Shaping a nanobody against an ArsR family regulator

The target, an ArsR family transcriptional regulator: MRDLLTLLPETRKRVLRYLCSCRDDDRPRTIQHISKEAKLSFSTVKKIILRELAPKGYVKVYEIGRVKIIVPTEKLKEVCEVLETEQAQ

The starting binder, a 119-residue nanobody (VHH): QVQLQESGGGLVQAGGSLRLSCAASGYTGPIYIMGWYRQAPGKEREFVAAIFSDGYTYYADSVKGRFTISRDNAKNTVYLQMNSLKPEDTAVYYCAAYRIKRGELTIYWGQGTQVTVSS

Folding the sequences together gives this model.
Amino acid sequence: MRDLLTLLPETRKRVLRYLCSCRDDDRPRTIQHISKEAKLSFSTVKKIILRELAPKGYVKVYEIGRVKIIVPTEKLKEVCEVLETEQAQ
Amino acid sequence: QVQLQESGGGLVQAGGSLRLSCAASGYTGPIYIMGWYRQAPGKEREFVAAIFSDGYTYYADSVKGRFTISRDNAKNTVYLQMNSLKPEDTAVYYCAAYRIKRGELTIYWGQGTQVTVSS
């Protein structure tokens, strides 16, 4: 896992770092919130969330009206520990 | 364990206004999203509006420009100002509160308040 995570594109790492920063905080996040905080376009974040992270089980996606709510899973915690160790070095 | 109590429903003439309120109690920790749904007889419950604790609001297309959702975070109370009411707005209006815990979203519902709009 650690070796594969160090090879991720920086765009994916930026999304993951933001999601990790709020993993112990039950505040809901939208694609727009993630876009602002990761400094990536809405379409880029939407693709990463819906086509990559959600199918792999790192986030769950709920809908309230037309808004997608992105909720980190326990599987994401393993990634967060690796990323936080990498970032501190 | 979250309990929601709606108030402010009633009978109103078309073109009139009503203000719904919903107070949350029995909670531990913050409630980040509150909202309103409605259900007309013989129809499915449909989304009306939601508001996040940071003030972001979302509306169904059918109510945009006529309904305004607001909240008092200190009281965990949500409001729905309904203006320019139409007979098709007739429904039972349900308050909703959304909680996320351990990656799971749970929706808590009020018992509903009847809104009837006559022509």
């Amino acid at each position: 896992m650690r070796d594969l995570l160090t090879l991720l594109p920086e765009t994916r790492k930026r999304v993951l770092r933001y999601l990790c920063s709020c993993r112990d905080d039950d505040r809901p996040r939208t694609i727009q919130h993630i876009s602002k905080e990761a400094k990536l376009s809405f379409s880029t974040v939407k693709k990463i969330i819906l086509r990559e992270l959600a199918p792999k089980g790192y986030v769950k996606v709920y809908e309230i009206g037309r808004v997608k709510i992105i909720v980190p899973t326990e599987k994401l915690k393993e990634v967060c520990e690796v990323l936080e160790t990498e970032q501190a070095q | 364990q979250v309990q929601l109590q709606e108030s402010g429903g009633g009978l109103v003439q078309a073109g009139g206004s009503l203000r719904l309120s919903c107070a949350a109690s029995g909670y531990t920790g913050p409630i980040y999203i509150m909202g309103w749904y409605r259900q007309a007889p013989g129809k499915e419950r449909e989304f009306v509006a939601a508001i996040f604790s940071d003030g972001y609001t979302y509306y169904a297309d059918s109510v945009k420009g006529r309904f305004t959702i607001s909240r008092d975070n200190a009281k965990n109370t949500v409001y729905l100002q309904m203006n320019s009411l139409k007979p098709e707005d007739t429904a039972v209006y349900y308050c909703a509160a959304y909680r996320i815990k351990r990656g799971e979203l749970t929706i808590y519902w009020g018992q509903g308040t009847q809104v009837t709009v006559s022509s």

The site on the target took in a charged loop around D26, R27 and P28, the nearby helix residues Q32 and H33, and a stretch from K60 to E74. That stretch presented Y62, I64, V67, I69 and V71 on strands, with G65 and R66 in the turn between them.

At the start, the nanobody's Y32 (CDR1), F52 (CDR2) and I100 (CDR3) met the charged loop. Its I33, F47 and Y98 gathered around target I64, while its Y58 lay against target V67 and its L105 against target Y62. Numbering is sequential along each chain and follows no antibody scheme.

All structures and outcomes here were computed from predictions of the interface, and none was measured. Each round was compared with the baseline, the best design up to that point, and its mutations were kept only if the variant was favored.

Round 1. Y32Q/I33M/A50M was neither favored nor disfavored by the calculation. In CDR1, Q32 stayed against target D26 and R27 but let go of P28, and M33 traded target P28 and I64 for I69. In CDR2, M50 reached target I64, which alanine had only grazed. The new hydrophobic contacts may have offset those lost.

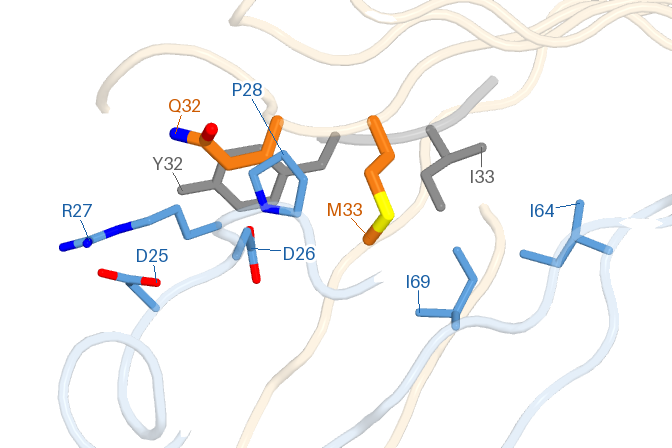
Y32Q and I33M, with old side chains in gray, new ones in orange, and target residues including D26, P28, I64 and I69 in blue. Here and below, any dashes link polar atoms that lie close in one sampled model; a bond that most other predictions lack is treated as absent in the text.

Round 2. Y32W/F52E/G103V came out about level with the baseline. W32 kept target R27 and P28 but lost D26. E52 exchanged the phenyl ring's broad contact for a hydrogen bond and contact with target T30, and V103 in CDR3 lost glycine's backbone hydrogen bond to target Y62. The binder also shifted, with its Y37 replacing I33 and F47 against target I64 and its D54 forming a salt bridge to target K36, which perhaps compensated.

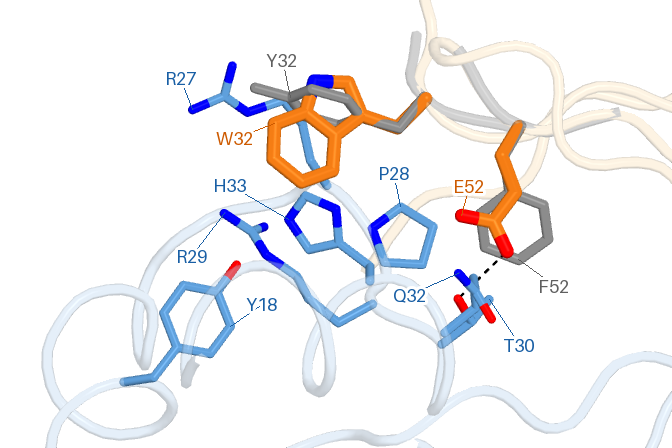
Y32W and F52E near target R27, P28, T30 and H33, with the old binder overlaid on the new pose.

Round 3. Y58N/G103I made little difference to the calculation. N58 in CDR2 still touched target V67 and added a hydrogen bond to the backbone of I64. I103 gave up the backbone bond to target Y62 and leaned on T73, while binder Y56 picked up target V67. In this combination, position 58 managed without a ring.

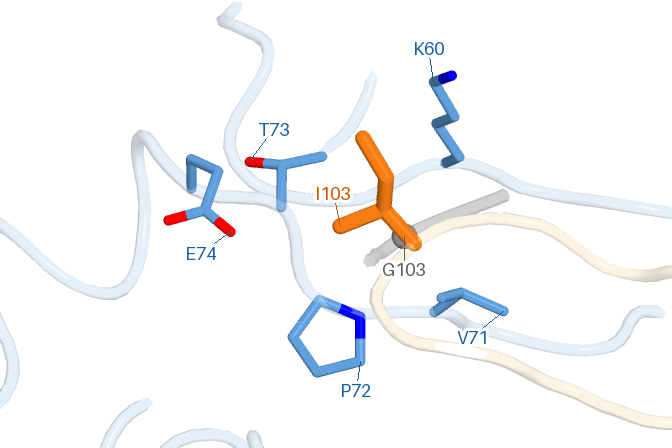
G103I beside target K60, V71, P72, T73 and E74.

Round 4. The calculation disfavored F52Q/I100R/L105I. F52 had covered target P28, T30, H33 and I69, whereas Q52 found no lasting partner. R100 left target D26 and P28 and hydrogen-bonded to the backbone of R23, D25 and P72, and I105 kept target Y62 while adding V71. The new polar bonds plausibly failed to repay the lost nonpolar contact.

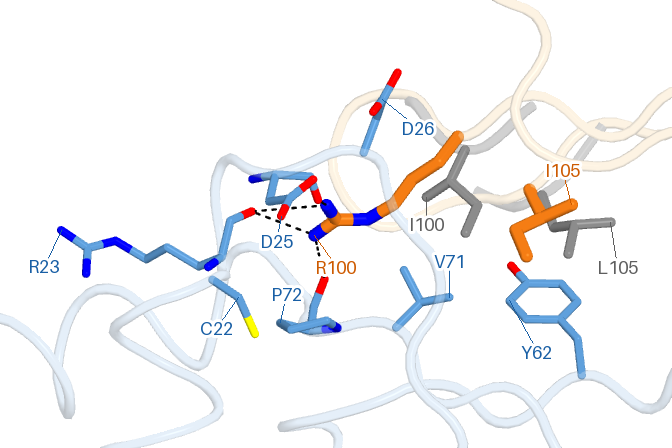
I100R and L105I with target R23, D25, Y62, V71 and P72.

Round 5. Y98V/L105I, both in CDR3, was disfavored. V98 still reached target I64 and I105 still touched target Y62, but the backbone hydrogen bond to Y62 disappeared. Isoleucine had kept that bond in round 4, so its loss may have depended on the smaller side chain at binder position 98.

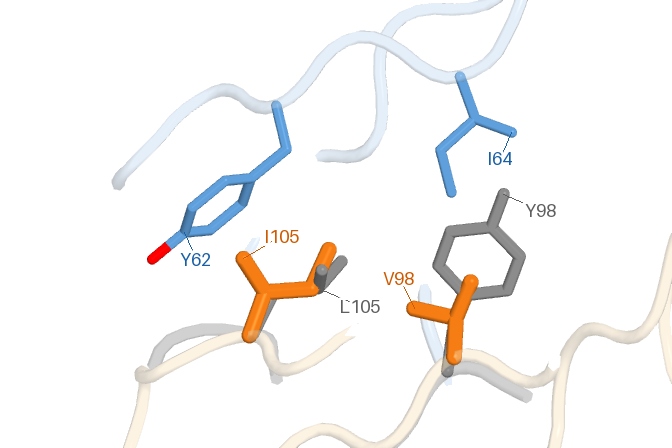
L105I and Y98V beside target Y62 and I64.

Round 6. Y32M/G103T/L105H was disfavored by the calculation. The original residues had supplied a ring against target D26, R27 and P28, along with backbone hydrogen bonds from CDR3 to target Y62. The variant could not be placed reliably on the target, so there were no new contacts to interpret.

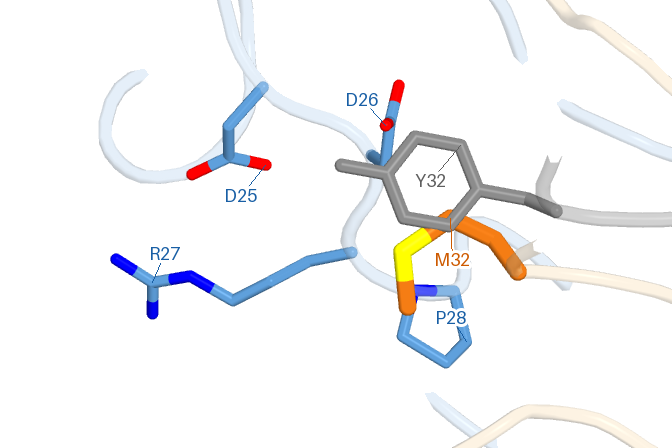
Y32M with target D25, D26, R27 and P28.

Round 7. Y58F/I100Q/G103Y was favored and became the baseline. F58 held target V67 as tyrosine had, now without a hydroxyl. Q100 lost isoleucine's contacts with target D26 and P28 and only brushed V71, while Y103 swapped the backbone bond to target Y62 for contact with T73 and E74. A less polar ring beside a valine made chemical sense, but the three mutations shared the credit.

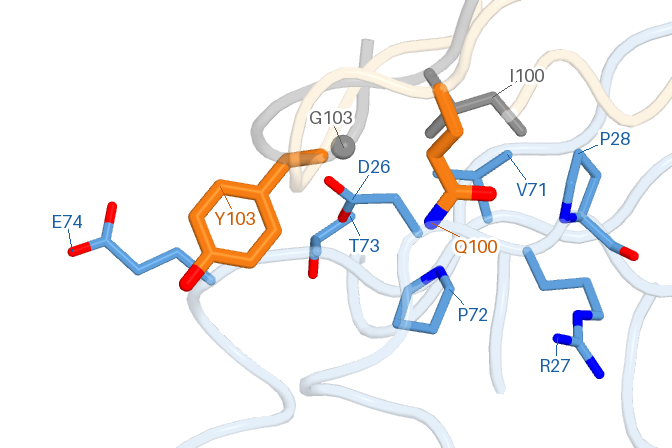
G103Y and I100Q with target D26, P28, V71, T73 and E74.

Round 8. The calculation strongly disfavored Y32R/Y103R/E104R. R32 retained tyrosine's loop contacts but brought a positive charge close to target R27. In CDR3, R104 lost the salt bridge that glutamate had made with target K60. R103 gained salt bridges to target D24 and E74, yet these were apparently outweighed, possibly by the two poor charge matches.

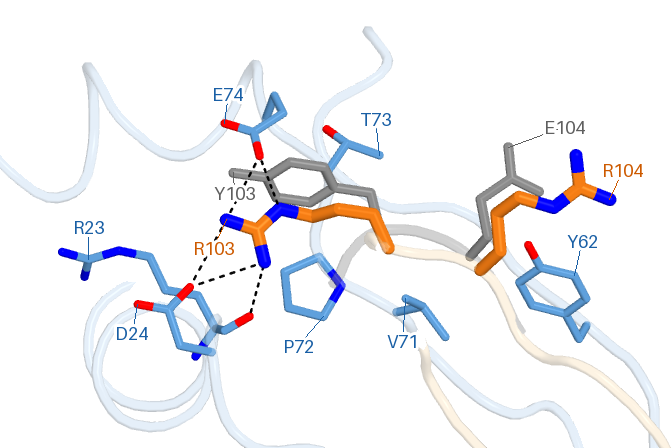
Y103R and E104R near target R23, D24, Y62 and E74.

Round 9. Q100I/Y103G/L105M left the ranking essentially unchanged. I100 regained target D26 and P28, and G103 recovered its backbone bond to target Y62. M105 also held Y62, while moving from target I69 to I64. Undoing two of round 7's mutations at no clear cost hinted that F58 had been the useful one, although L105M clouded the comparison.

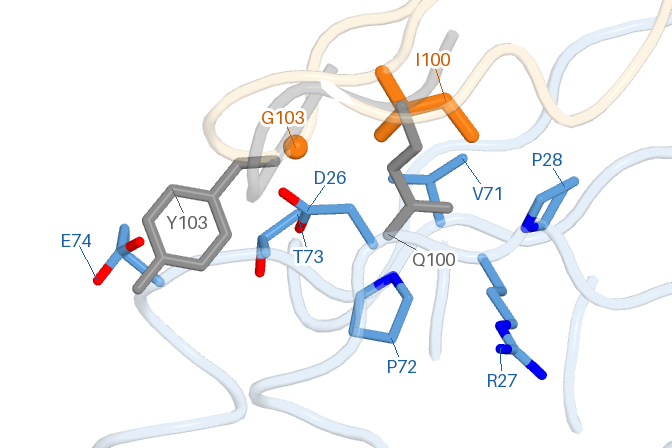
Y103G and Q100I with target D26, P28, V71, T73 and E74.

Round 10. Y98F/Y103G was favored by the calculation, and both mutations were carried forward. F98 rested on target I64 just as tyrosine had. G103 gave up the ring's contacts with target T73 and E74, and neighboring binder E104 settled against target K60. Shedding a hydroxyl beside a hydrophobic residue may have helped, as may the extra freedom glycine gave CDR3.

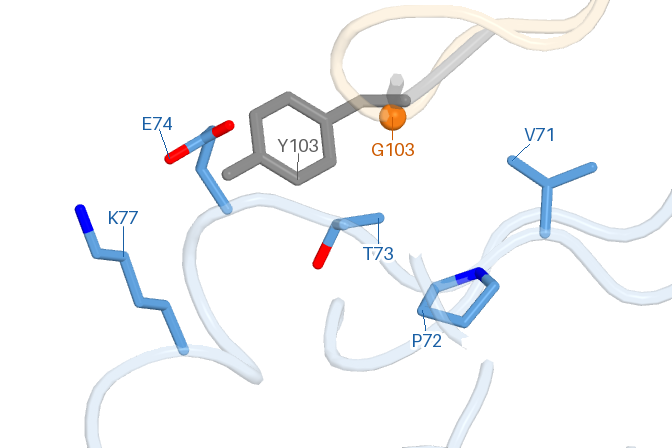
Y103G beside target V71, P72, T73, E74 and K77.

Round 11. The calculation had no clear preference between S53T/F98Y/L105M and the baseline. T53 in CDR2 made fuller contact with target D26 than serine had, Y98 stayed on target I64, and M105 added target V71 to leucine's contacts. Any cost of restoring the hydroxyl was presumably small or balanced by the other mutations.

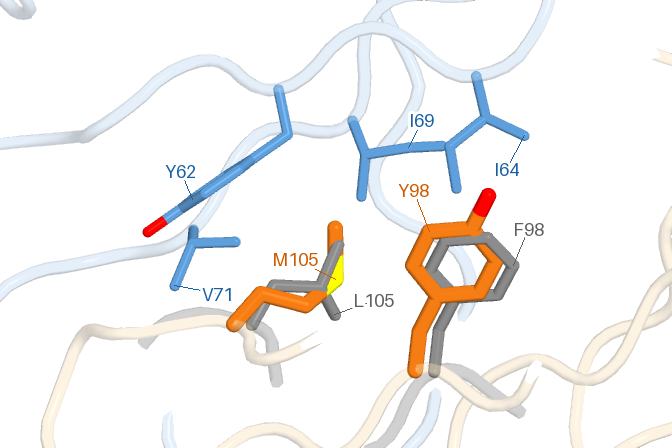
L105M and F98Y with target Y62, I64, I69 and V71.

Round 12. S53R alone was neither favored nor disfavored. Serine had skimmed target D26, whereas arginine lay against D25 without forming a salt bridge. Meanwhile, binder Y32 lost its hydrogen bond to the backbone of target R29. Simply placing a positive charge near the loop's aspartates brought no predicted benefit.

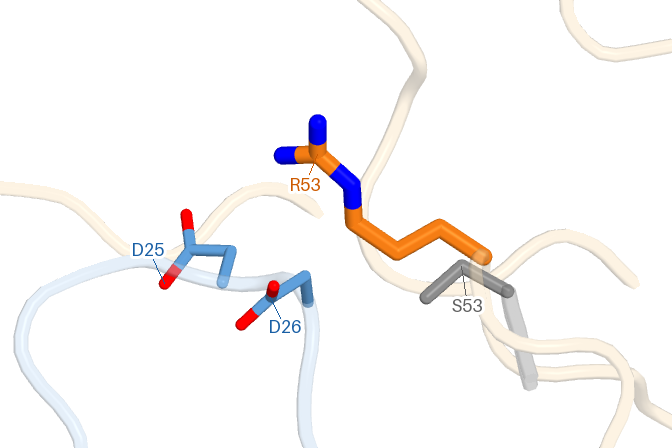
S53R next to target D25 and D26.

Round 13. A50E/F58W/R102K was heavily disfavored. In the baseline, A50 sat at the edge of target I64, F58 covered target I64 and V67, and R102 in CDR3 scarcely reached target E74. The prediction gave no trustworthy arrangement for the variant. A carboxylate and a larger ring may have fitted the hydrophobic patch poorly, but no contacts could confirm this.

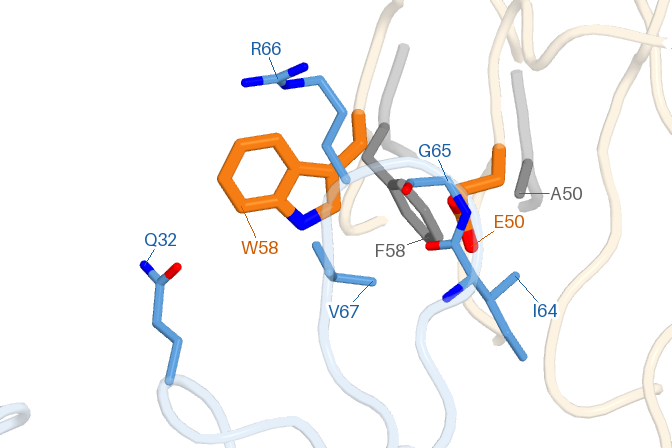
F58W and A50E with target Q32, I64, G65, R66 and V67.

Round 14. The calculation disfavored Y32R/F98Y/Q100I. R32 made a salt bridge with target D26 but lost tyrosine's hydrogen bonds to the backbone of R27 and R29. I100 touched target D26 but could not replace glutamine's hydrogen bond to R29. Y98 remained on target I64, and binder D54 slipped off target P28. The lost hydrogen bonds to the loop offered a plausible explanation.

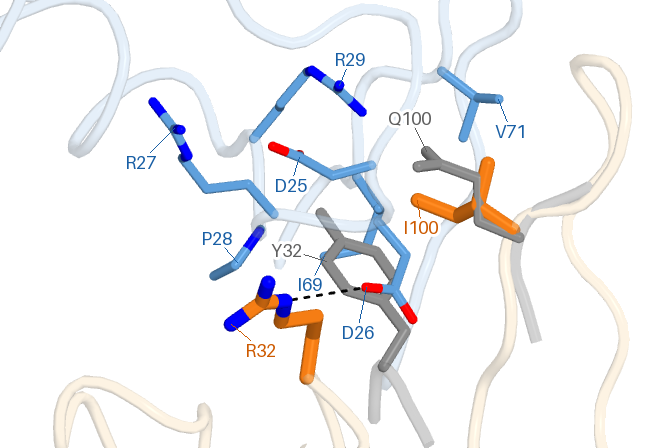
Y32R and Q100I near target D26, R27, P28, R29 and V71.

Round 15. F98L on its own was strongly disfavored. Leucine still touched target I64, but binder I33 lost its contact with that residue, and binder E104 no longer lay against target K60. Hydrophobicity alone was evidently insufficient here. The flat ring probably helped to position its neighbors as well as meeting the target itself.

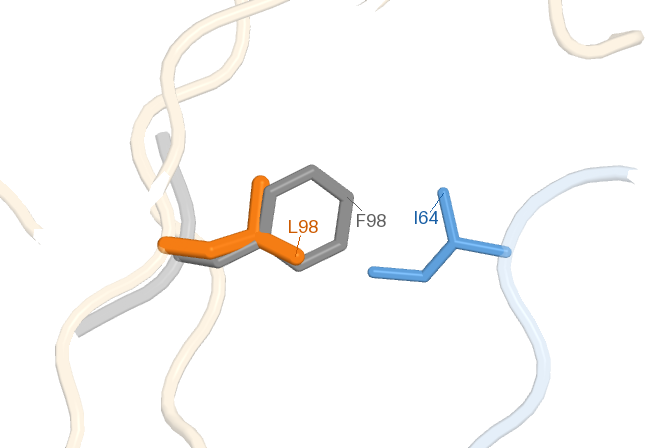
F98L beside target I64.

Round 16. The calculation favored D54S, a single mutation in CDR2, and it joined the baseline. Aspartate and serine both sat against target P28, so the contacts did not explain the gain. One possibility is that a small neutral side chain was easier to accommodate near a loop already carrying target D25 and D26.

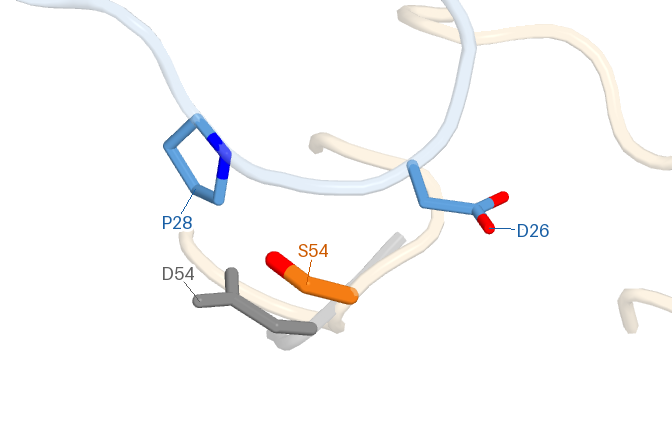
D54S with target D26 and P28.

Round 17. A50F/F98W/L105Y was disfavored by a wide margin. A50 had been just within reach of target I64, F98 had rested on it, and L105 had held target Y62 through both side chain and backbone. No dependable model of the new complex emerged. Crowding was a reasonable guess, since all three replacements were larger.

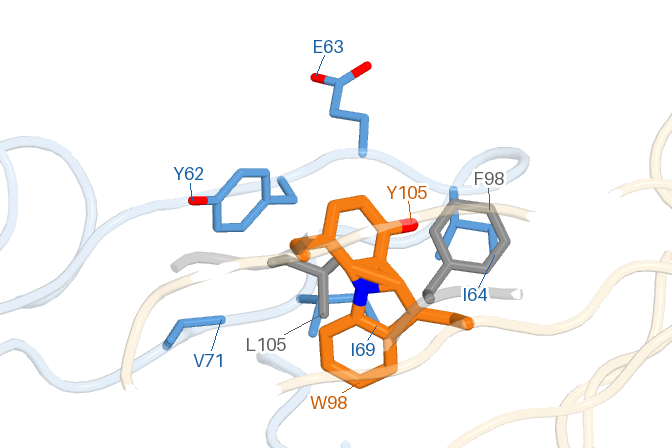
L105Y and F98W with target Y62, E63, I64, I69 and V71.

Round 18. F58V/Q100K was disfavored by the calculation. V58 kept target V67 but fell short of I64. K100 replaced the hydrogen bond to target R29 with a salt bridge to D26 and a bond to the backbone of D25, leaving its positive charge near R29. Binder F52 also lost target T30. Reduced hydrophobic coverage and charge repulsion could each have contributed.

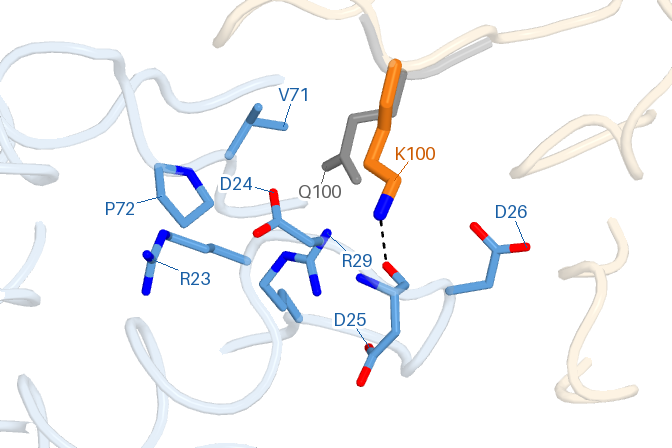
Q100K near target D25, D26, R29 and V71.

The best design overall came from round 16 and differed from the start by D54S/Y58F/Y98F/I100Q. The calculation strongly favored it over the starting nanobody, though confidence in its predicted interface was moderate.

Its sequence: QVQLQESGGGLVQAGGSLRLSCAASGYTGPIYIMGWYRQAPGKEREFVAAIFSSGYTFYADSVKGRFTISRDNAKNTVYLQMNSLKPEDTAVYYCAAFRQKRGELTIYWGQGTQVTVSS

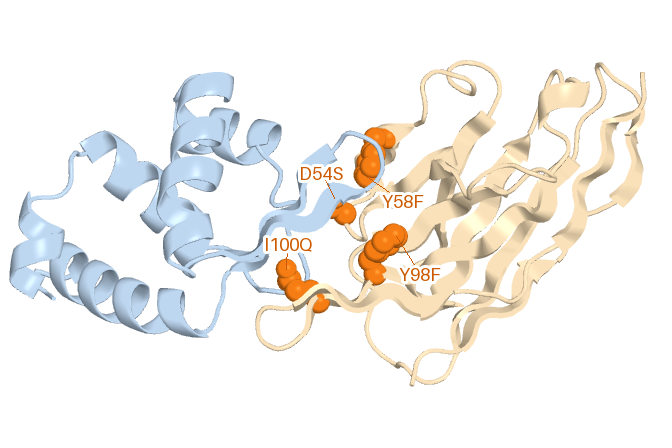
The whole final complex, with the target in pale blue, the binder in pale orange and the side chains that differ from the start as orange spheres.

Taken together, the predictions favored a close-fitting hydrophobic surface around target I64, built from binder I33, F47, F58 and F98. The clearest evidence was at binder position 98, where phenylalanine far outranked leucine and tyrosine remained workable. Phenylalanine also suited position 58, though its contribution was never isolated. At position 105, leucine or methionine supplied a nonpolar contact and a backbone hydrogen bond to target Y62.

Against the target's loop of mixed charges, the predictions leaned toward neutral side chains. Binder Y32 hydrogen-bonded to the backbone of target R27 and R29, binder Q100 bonded to R29, and serine outranked aspartate at binder position 54. Nearby, binder F52 covered target P28, T30 and I69, and binder Y56 met target Q32 and H33. The best design's salt bridges lay elsewhere, pairing binder D61 with target R66 and binder E104 with target K60.

The things to avoid came mostly from combined mutations, so they are less certain. Disfavored binders carried positive charges at 32, 100 or 104, valine or tryptophan at 58 or 98, glutamate or phenylalanine at 50, or isoleucine or a ring at 105. Extra salt bridges did not rescue the variants that formed them. The predictions favored rings of moderate size on the target's hydrophobic strands and uncharged hydrogen-bonding partners along its loop.